Fitting an antibody to a basic patch on a winged helix protein

The binder covers a surface made mostly of strands and loops, rich in arginine and lysine, with a few hydrophobic side chains among the charges. This surface belongs to a winged helix-turn-helix domain-containing protein from Cyanophyceae, and the binder is an antibody Fv. Nothing here is measured in the laboratory: all structures and binding effects are model predictions.

The target sequence is: MTYIKIITPTPGLNTKERVLQIIENRETGITIKEMSQKVNRPVSMLQICLKQLISAKKVRARKSKVSNNLIYYPRTN

The starting design is: VH: QVQLQESGPGLVKPSETLSLTCTVSGGSISNQELSWVRQPPGKGLEWIGYIFNSGTTNYNPSLKSRLTISVDMSKSQFSLTLSSATAADTAVYYCAREDSPTLSDGFAYWGQGTLVTVSS VL: DIVMTQSPLSLPVTPGEPASISCRSSQSLLFIDGDNLLAWYLQKPGQSPQLLIYLASDRFSGVPDRFSGSGSGTDFTLKISRVEAEDVGVYYCMQALQAPHTFGQGTRLEIK

Predicted starting complex, target first:
Amino acid sequence: MTYIKIITPTPGLNTKERVLQIIENRETGITIKEMSQKVNRPVSMLQICLKQLISAKKVRARKSKVSNNLIYYPRTN
Amino acid sequence: QVQLQESGPGLVKPSETLSLTCTVSGGSISNQELSWVRQPPGKGLEWIGYIFNSGTTNYNPSLKSRLTISVDMSKSQFSLTLSSATAADTAVYYCAREDSPTLSDGFAYWGQGTLVTVSS
Amino acid sequence: DIVMTQSPLSLPVTPGEPASISCRSSQSLLFIDGDNLLAWYLQKPGQSPQLLIYLASDRFSGVPDRFSGSGSGTDFTLKISRVEAEDVGVYYCMQALQAPHTFGQGTRLEIK
């Protein structure tokens, strides 16, 4: 009955809002791999959402001290 | 309030191992960059290295061959050893910690510092 | 290693007057998320360093608003709008972009 359509490179408002909510509830940070397990959308779309959220100053990023992967955090300022 | 306190011998003989411990109180040491910084008398600050969580370390290349940083999570302590000490290792040694958890861009908390003299 | 260069190295000031300290890095400190990973510390006589500014321009908790940081990329400035006697000490910039983290050589601020 329910059909899930892969979202195009321009993410919808609901997807970006979901990404931000997940990040805001995860003070210890989240990787894009972990995000992809929580949001059923292509990684390319999640990357676009994250770039938009960084540009809007809602999200910050740092390299992991362990793996050099990017970890995304809420901006608290 | 997070507090850091260095402890260890203030005098070390040349060629022996310099060993210090930092005790962290009033806050977690998990998900924190736990760092050592030193300052030779009358001179500037030199970053020594850090340990993150229970085992990821990063050392100043100038010291790496002689340096070990370790952590004891159960005691909320982390330690520094620097083998083959020379007079050039005479300095005030500070332990330092970032302001947690998402702001890792400066050392918000410092111990009071302890002078270690390497002399015969 | 990223080299951090401060100027001036000695800064005598009259109380109540402004002060300005420059810090330059051998590489850009701008990270992918738009933050400049540059911190400023004050070491008062006989004390441990204390954090003043992080992310180039953000004041740490409890730091008076007469302290301000600015700059981007490789060129950074710490300003004190009106110097007070308690501001005496050595000021250090530090890059937090990559290990080994490195400090400037320090600027000694004195009351003349």

Numbering runs sequentially along each chain. Binder residues are marked heavy or light, and unmarked residues belong to the target.

At the start, light D33 and light D35 in CDR-L1 both form salt bridges with R62 and R75, while light F31 lies against A61, R62, K63 and L70. Heavy E33, heavy Y50 and heavy F52 gather around K65, and CDR-H3 reaches R62 and Y73. This design is the current lead, on which variants are built until one surpasses it.

Our calculations indicate that heavy F52->W + heavy E98->K + light F31->G strongly disfavors complex formation. No reliable binding geometry emerges. The variant enlarges the ring against K65 and V66, puts a positive charge near K65, and removes the light-chain ring from L70. Repulsion is plausible, but the three effects cannot be separated.

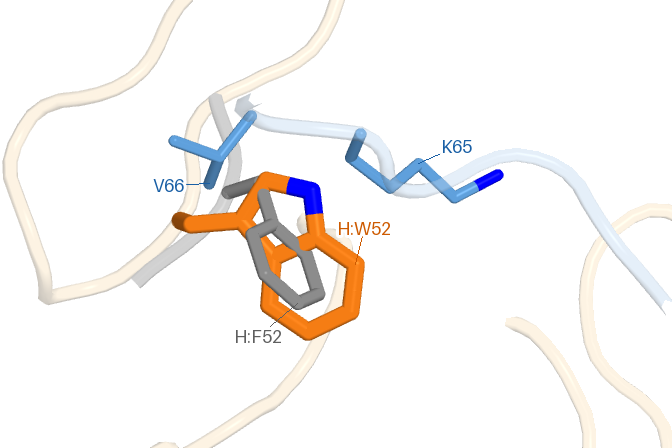
Heavy F52->W beside K65 and V66, with the old side chain gray, the new one orange and target residues blue. Dashes in these pictures mark polar contacts in a single prediction; the text follows the consensus of the predictions, so the two can differ.

Binding-wise, the light D35->Y variant is predicted to be essentially unchanged. The salt bridges to R62 and R75 give way to a ring that rests on R60 and R75 and hydrogen bonds to R75. Some packing is lost elsewhere, but heavy E98 now pairs with R62 and light D58 with R75, which may compensate. The current lead stays.

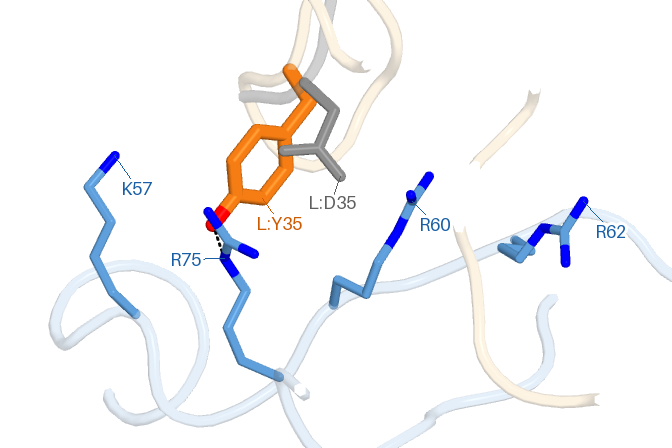
Light D35->Y with K57, R60, R62 and R75.

Heavy S104->A + light D33->G makes predicted binding much weaker, and the model cannot place the antibody with confidence. Heavy S104 has no stable contact, whereas light D33 bridges two arginines and hydrogen bonds to the backbone of A61. Losing that carboxylate is the likelier cause, though it is not tested alone.

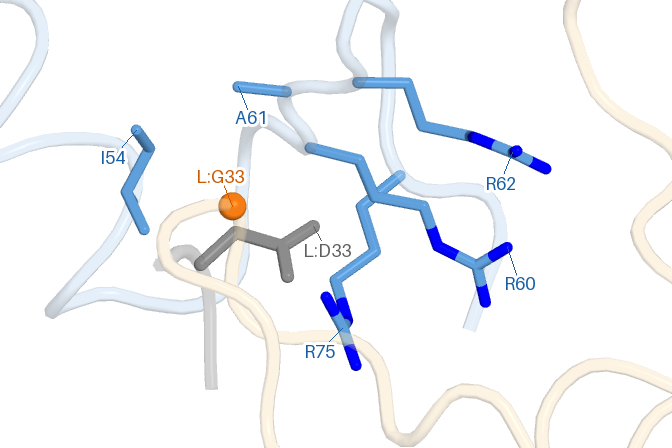
Light D33->G with R60, A61, R62 and R75.

The model indicates that heavy T56->R + heavy T102->G + heavy D105->Y strongly disfavors the complex, leaving its arrangement uncertain. The original residues touch V66, touch Y73 and pair with R62, respectively. Adding an arginine while removing an acid probably suits this basic surface poorly.

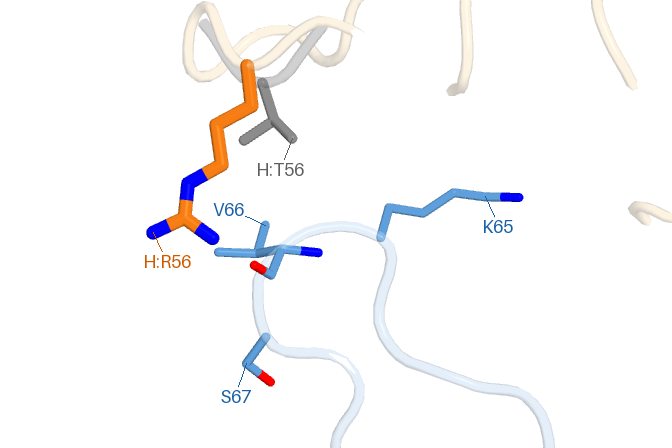
Heavy T56->R near K65, V66 and S67.

For binding, the light F31->N variant is computed to be about level with the current lead, which is kept. The ring's packing along A61, R62, K63 and L70 is exchanged for a hydrogen bond to the A61 backbone, and heavy L103 gains contact with Y73. A well-placed amide can apparently stand in for the ring.

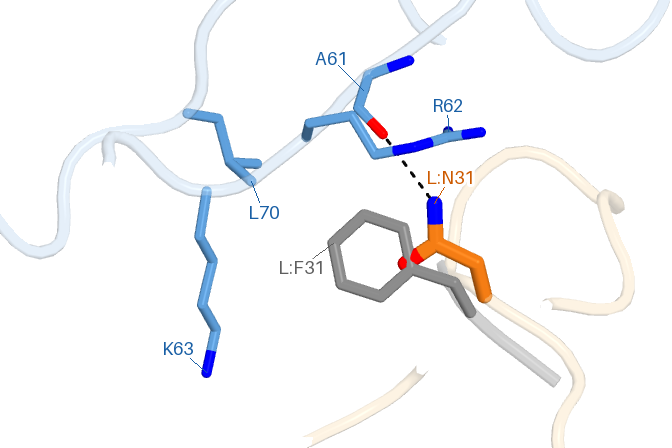
Light F31->N with A61, R62, K63 and L70.

Heavy D105->L + light D35->N + light L55->F makes modelled binding far weaker, with no dependable docking. Two acids that pair with R62 disappear together, and a residue grazing R60 and R62 grows bulkier. Since light D35 can be exchanged for tyrosine alone, the combined loss of charge may matter more than that one acid.

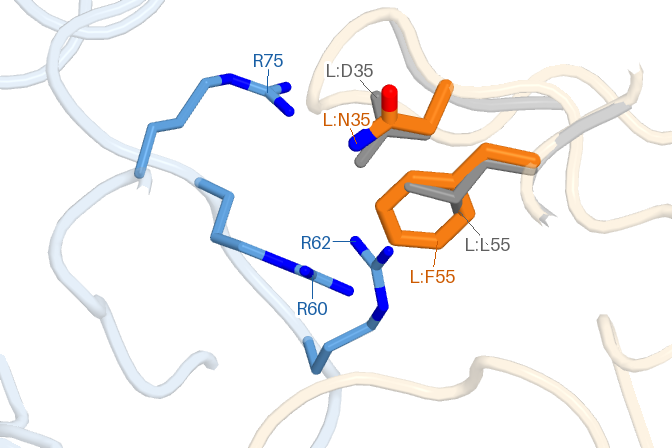
Light D35->N + light L55->F with R60, R62 and R75.

Our calculations indicate that heavy L34->W favors complex formation, and this variant becomes the current lead. Neither side chain at this CDR-H1 position holds a contact with the target. However, heavy T102 gains a backbone hydrogen bond to Y73 and heavy L103 settles against R62 and Y73, while heavy E33 loses its packing on K65. The tryptophan may act indirectly, by repositioning CDR-H3.

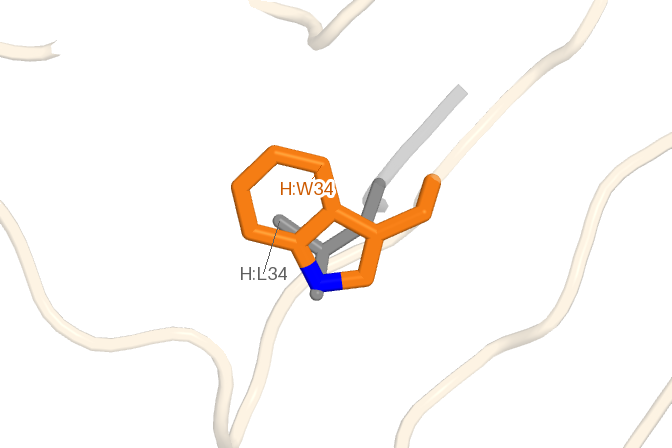
Heavy L34->W, with no target residue near enough to be drawn.

In binding terms, the heavy N53->D + light D58->N variant is predicted to be impaired. Neither position, in CDR-H2 and CDR-L2 respectively, engages the target steadily before or after. The hydrogen bond from heavy T102 to Y73 goes and heavy E33 packs against K65 again. Net charge is conserved, so its placement may matter, but direct contacts do not explain the result.

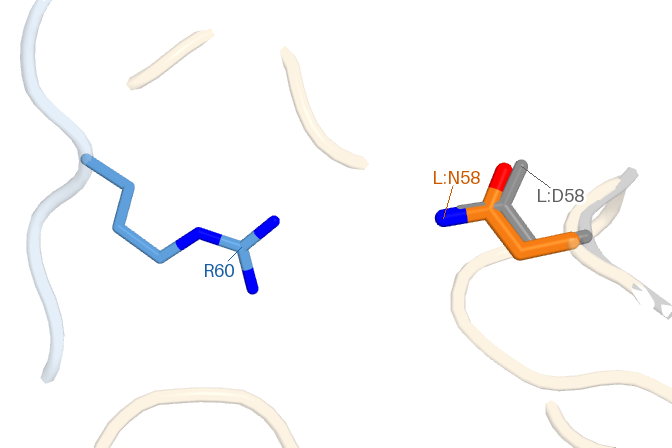
Light D58->N near R60.

Heavy T102->A + light D33->S + light L37->F makes expected binding much weaker, and no trustworthy complex is found. Heavy T102 contacts T28 and Y73, and light L37 only brushes R62. Serine is too short and lacks the charge to reproduce the network of light D33, which again makes that position a suspect.

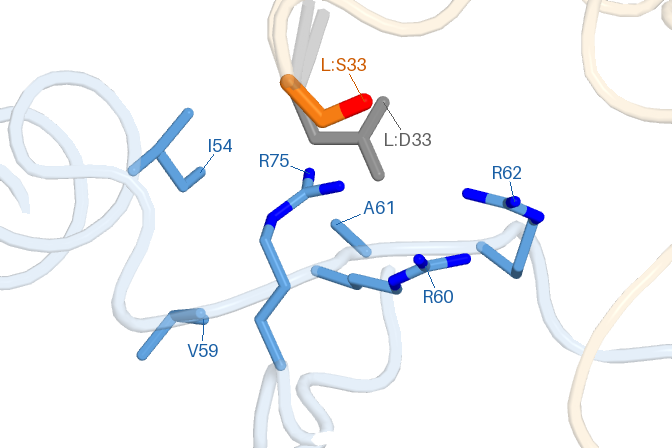
Light D33->S with I54, R60, A61, R62 and R75.

The calculations indicate that heavy F52->Y + light L37->F + light H101->Y favors the complex, and all three pass into the current lead. Heavy Y52 keeps the contacts with K65 and V66, light F37 now lies against R62, and light Y101 in CDR-L3 just reaches K65. Light F31 leaves R62, and heavy T102 loses its hydrogen bond to Y73. Aromatic rings pack well along arginine and lysine, which may explain the gain, but no single replacement can be credited.

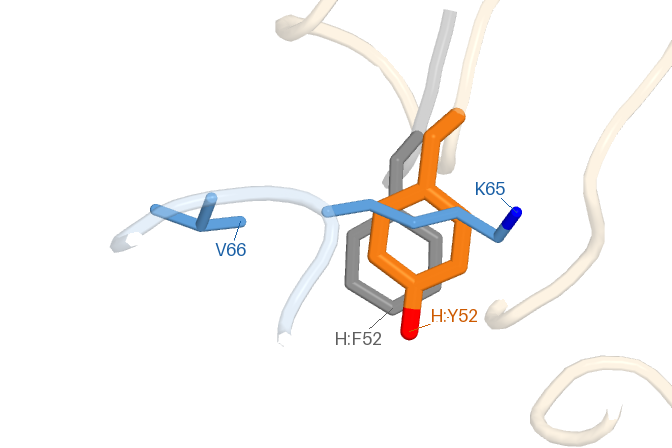
Heavy F52->Y with K65 and V66.

Binding-wise, the light D35->E variant is predicted to be severely impaired. In the current lead, the aspartate pairs with R60, R62 and R75. Glutamate keeps only R75, and neighboring light D33 loses its own bridge to that arginine. The charge is the same, so the extra methylene probably misplaces the carboxylate. The tolerated tyrosine, tried on an earlier design, also suggests that fit matters more than charge alone.

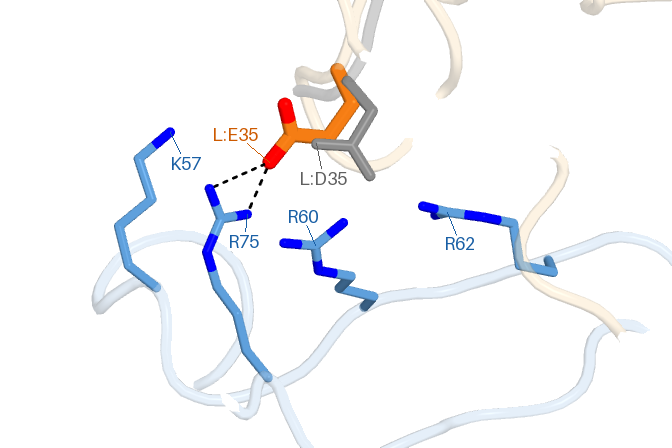
Light D35->E with K57, R60, R62 and R75.

Heavy Y52->F + heavy T102->S makes predicted binding stronger, and the pair is carried into the current lead. The restored phenylalanine still covers K65 and V66, so the hydroxyl seems dispensable. Heavy S102 trades packing on Y73 for a backbone hydrogen bond to R60, and heavy D105 gains a salt bridge with K65. A shift in CDR-H3 could account for the gain, although neither replacement is isolated.

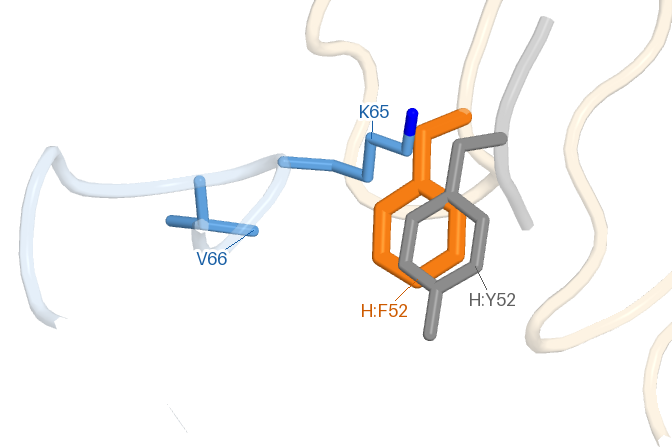
Heavy Y52->F with K65 and V66.

Our model indicates that heavy Y50->L strongly disfavors complex formation. By now this CDR-H2 tyrosine only skims K65, and leucine makes no lasting contact, while heavy E33 and light F31 actually gain packing. The contacts do not explain so large a loss; perhaps the ring supports the surrounding loops.

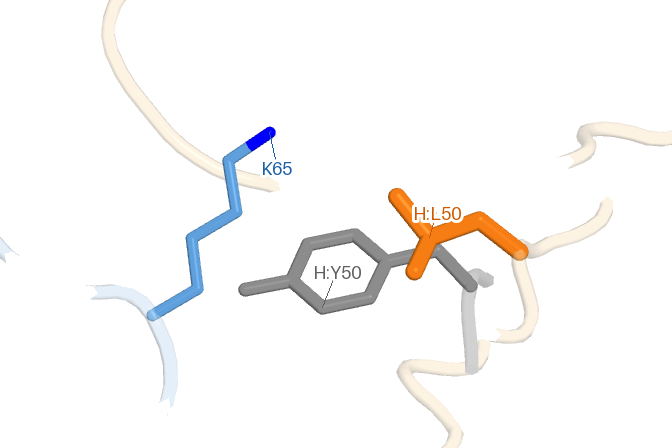
Heavy Y50->L beside K65.

For binding, the light G34->T + light Y101->S variant is computed to be greatly impaired, with no settled position on the target. Light G34 sits between the two CDR-L1 aspartates and lightly touches K57, so a branched side chain could distort that loop. Light Y101 hydrogen bonds to K65 in the current lead, a distance serine is unlikely to span.

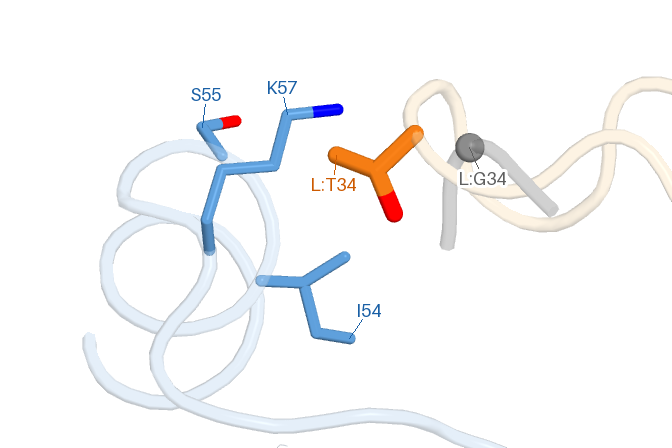
Light G34->T near I54, S55 and K57.

Heavy Y50->N + light F31->P makes modelled binding far weaker, and the complex is again poorly defined. The variant removes the ring beside K65 and the ring on A61 and L70. The leucine result suggests that losing heavy Y50 could suffice, and proline may also strain CDR-L1.

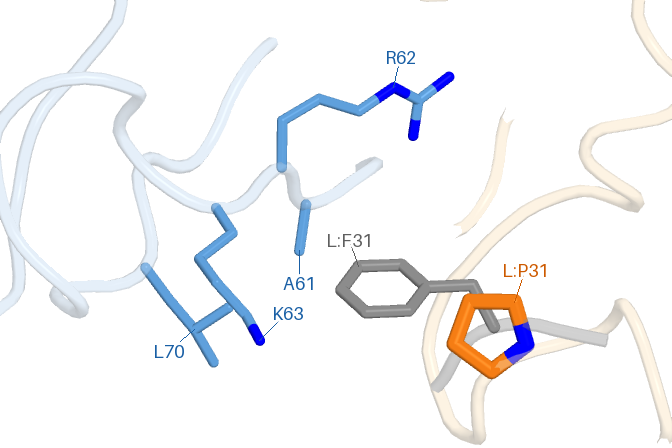
Light F31->P with A61, R62, K63 and L70.

The best design overall carries heavy L34->W + heavy T102->S + light L37->F + light H101->Y. It is predicted to bind far better than the starting design, with a confidently modelled interface.

Its sequence is: VH: QVQLQESGPGLVKPSETLSLTCTVSGGSISNQEWSWVRQPPGKGLEWIGYIFNSGTTNYNPSLKSRLTISVDMSKSQFSLTLSSATAADTAVYYCAREDSPSLSDGFAYWGQGTLVTVSS VL: DIVMTQSPLSLPVTPGEPASISCRSSQSLLFIDGDNFLAWYLQKPGQSPQLLIYLASDRFSGVPDRFSGSGSGTDFTLKISRVEAEDVGVYYCMQALQAPYTFGQGTRLEIK

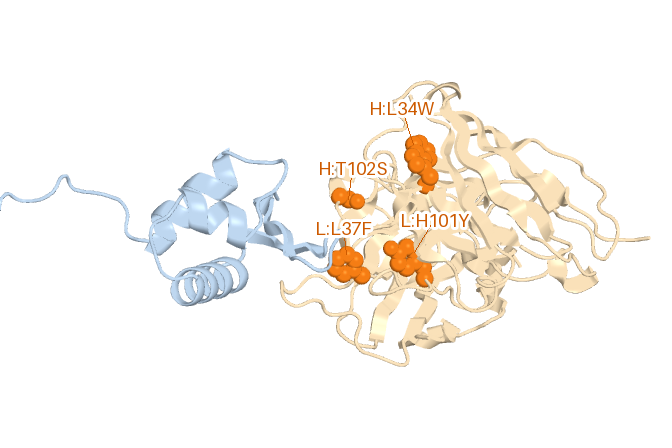
The whole final complex, with the target pale blue, the binder pale orange and side chains that differ from the start as orange spheres.

On this target, the predictions favor precisely placed acids surrounded by aromatic rings. Light D33 and light D35 hold R62 and R75, with light F37 against R62. K65 takes salt bridges from heavy E33 and heavy D105 and a hydrogen bond from light Y101, while heavy F52 covers it and V66. In CDR-H3, heavy S102 bonds through the backbone to R60, and hydrophobic heavy L103 lies across R60, R62 and Y73. Large rings are favored at heavy 34 and heavy 50 despite little direct contact, whereas light 31 accepts phenylalanine or asparagine.

The predictions argue against glutamate at light 35 and leucine at heavy 50. With less certainty, because these come only in combinations, they also argue against shortening light D33, replacing light G34, stripping several acids at once, or adding positive charge opposite this basic surface.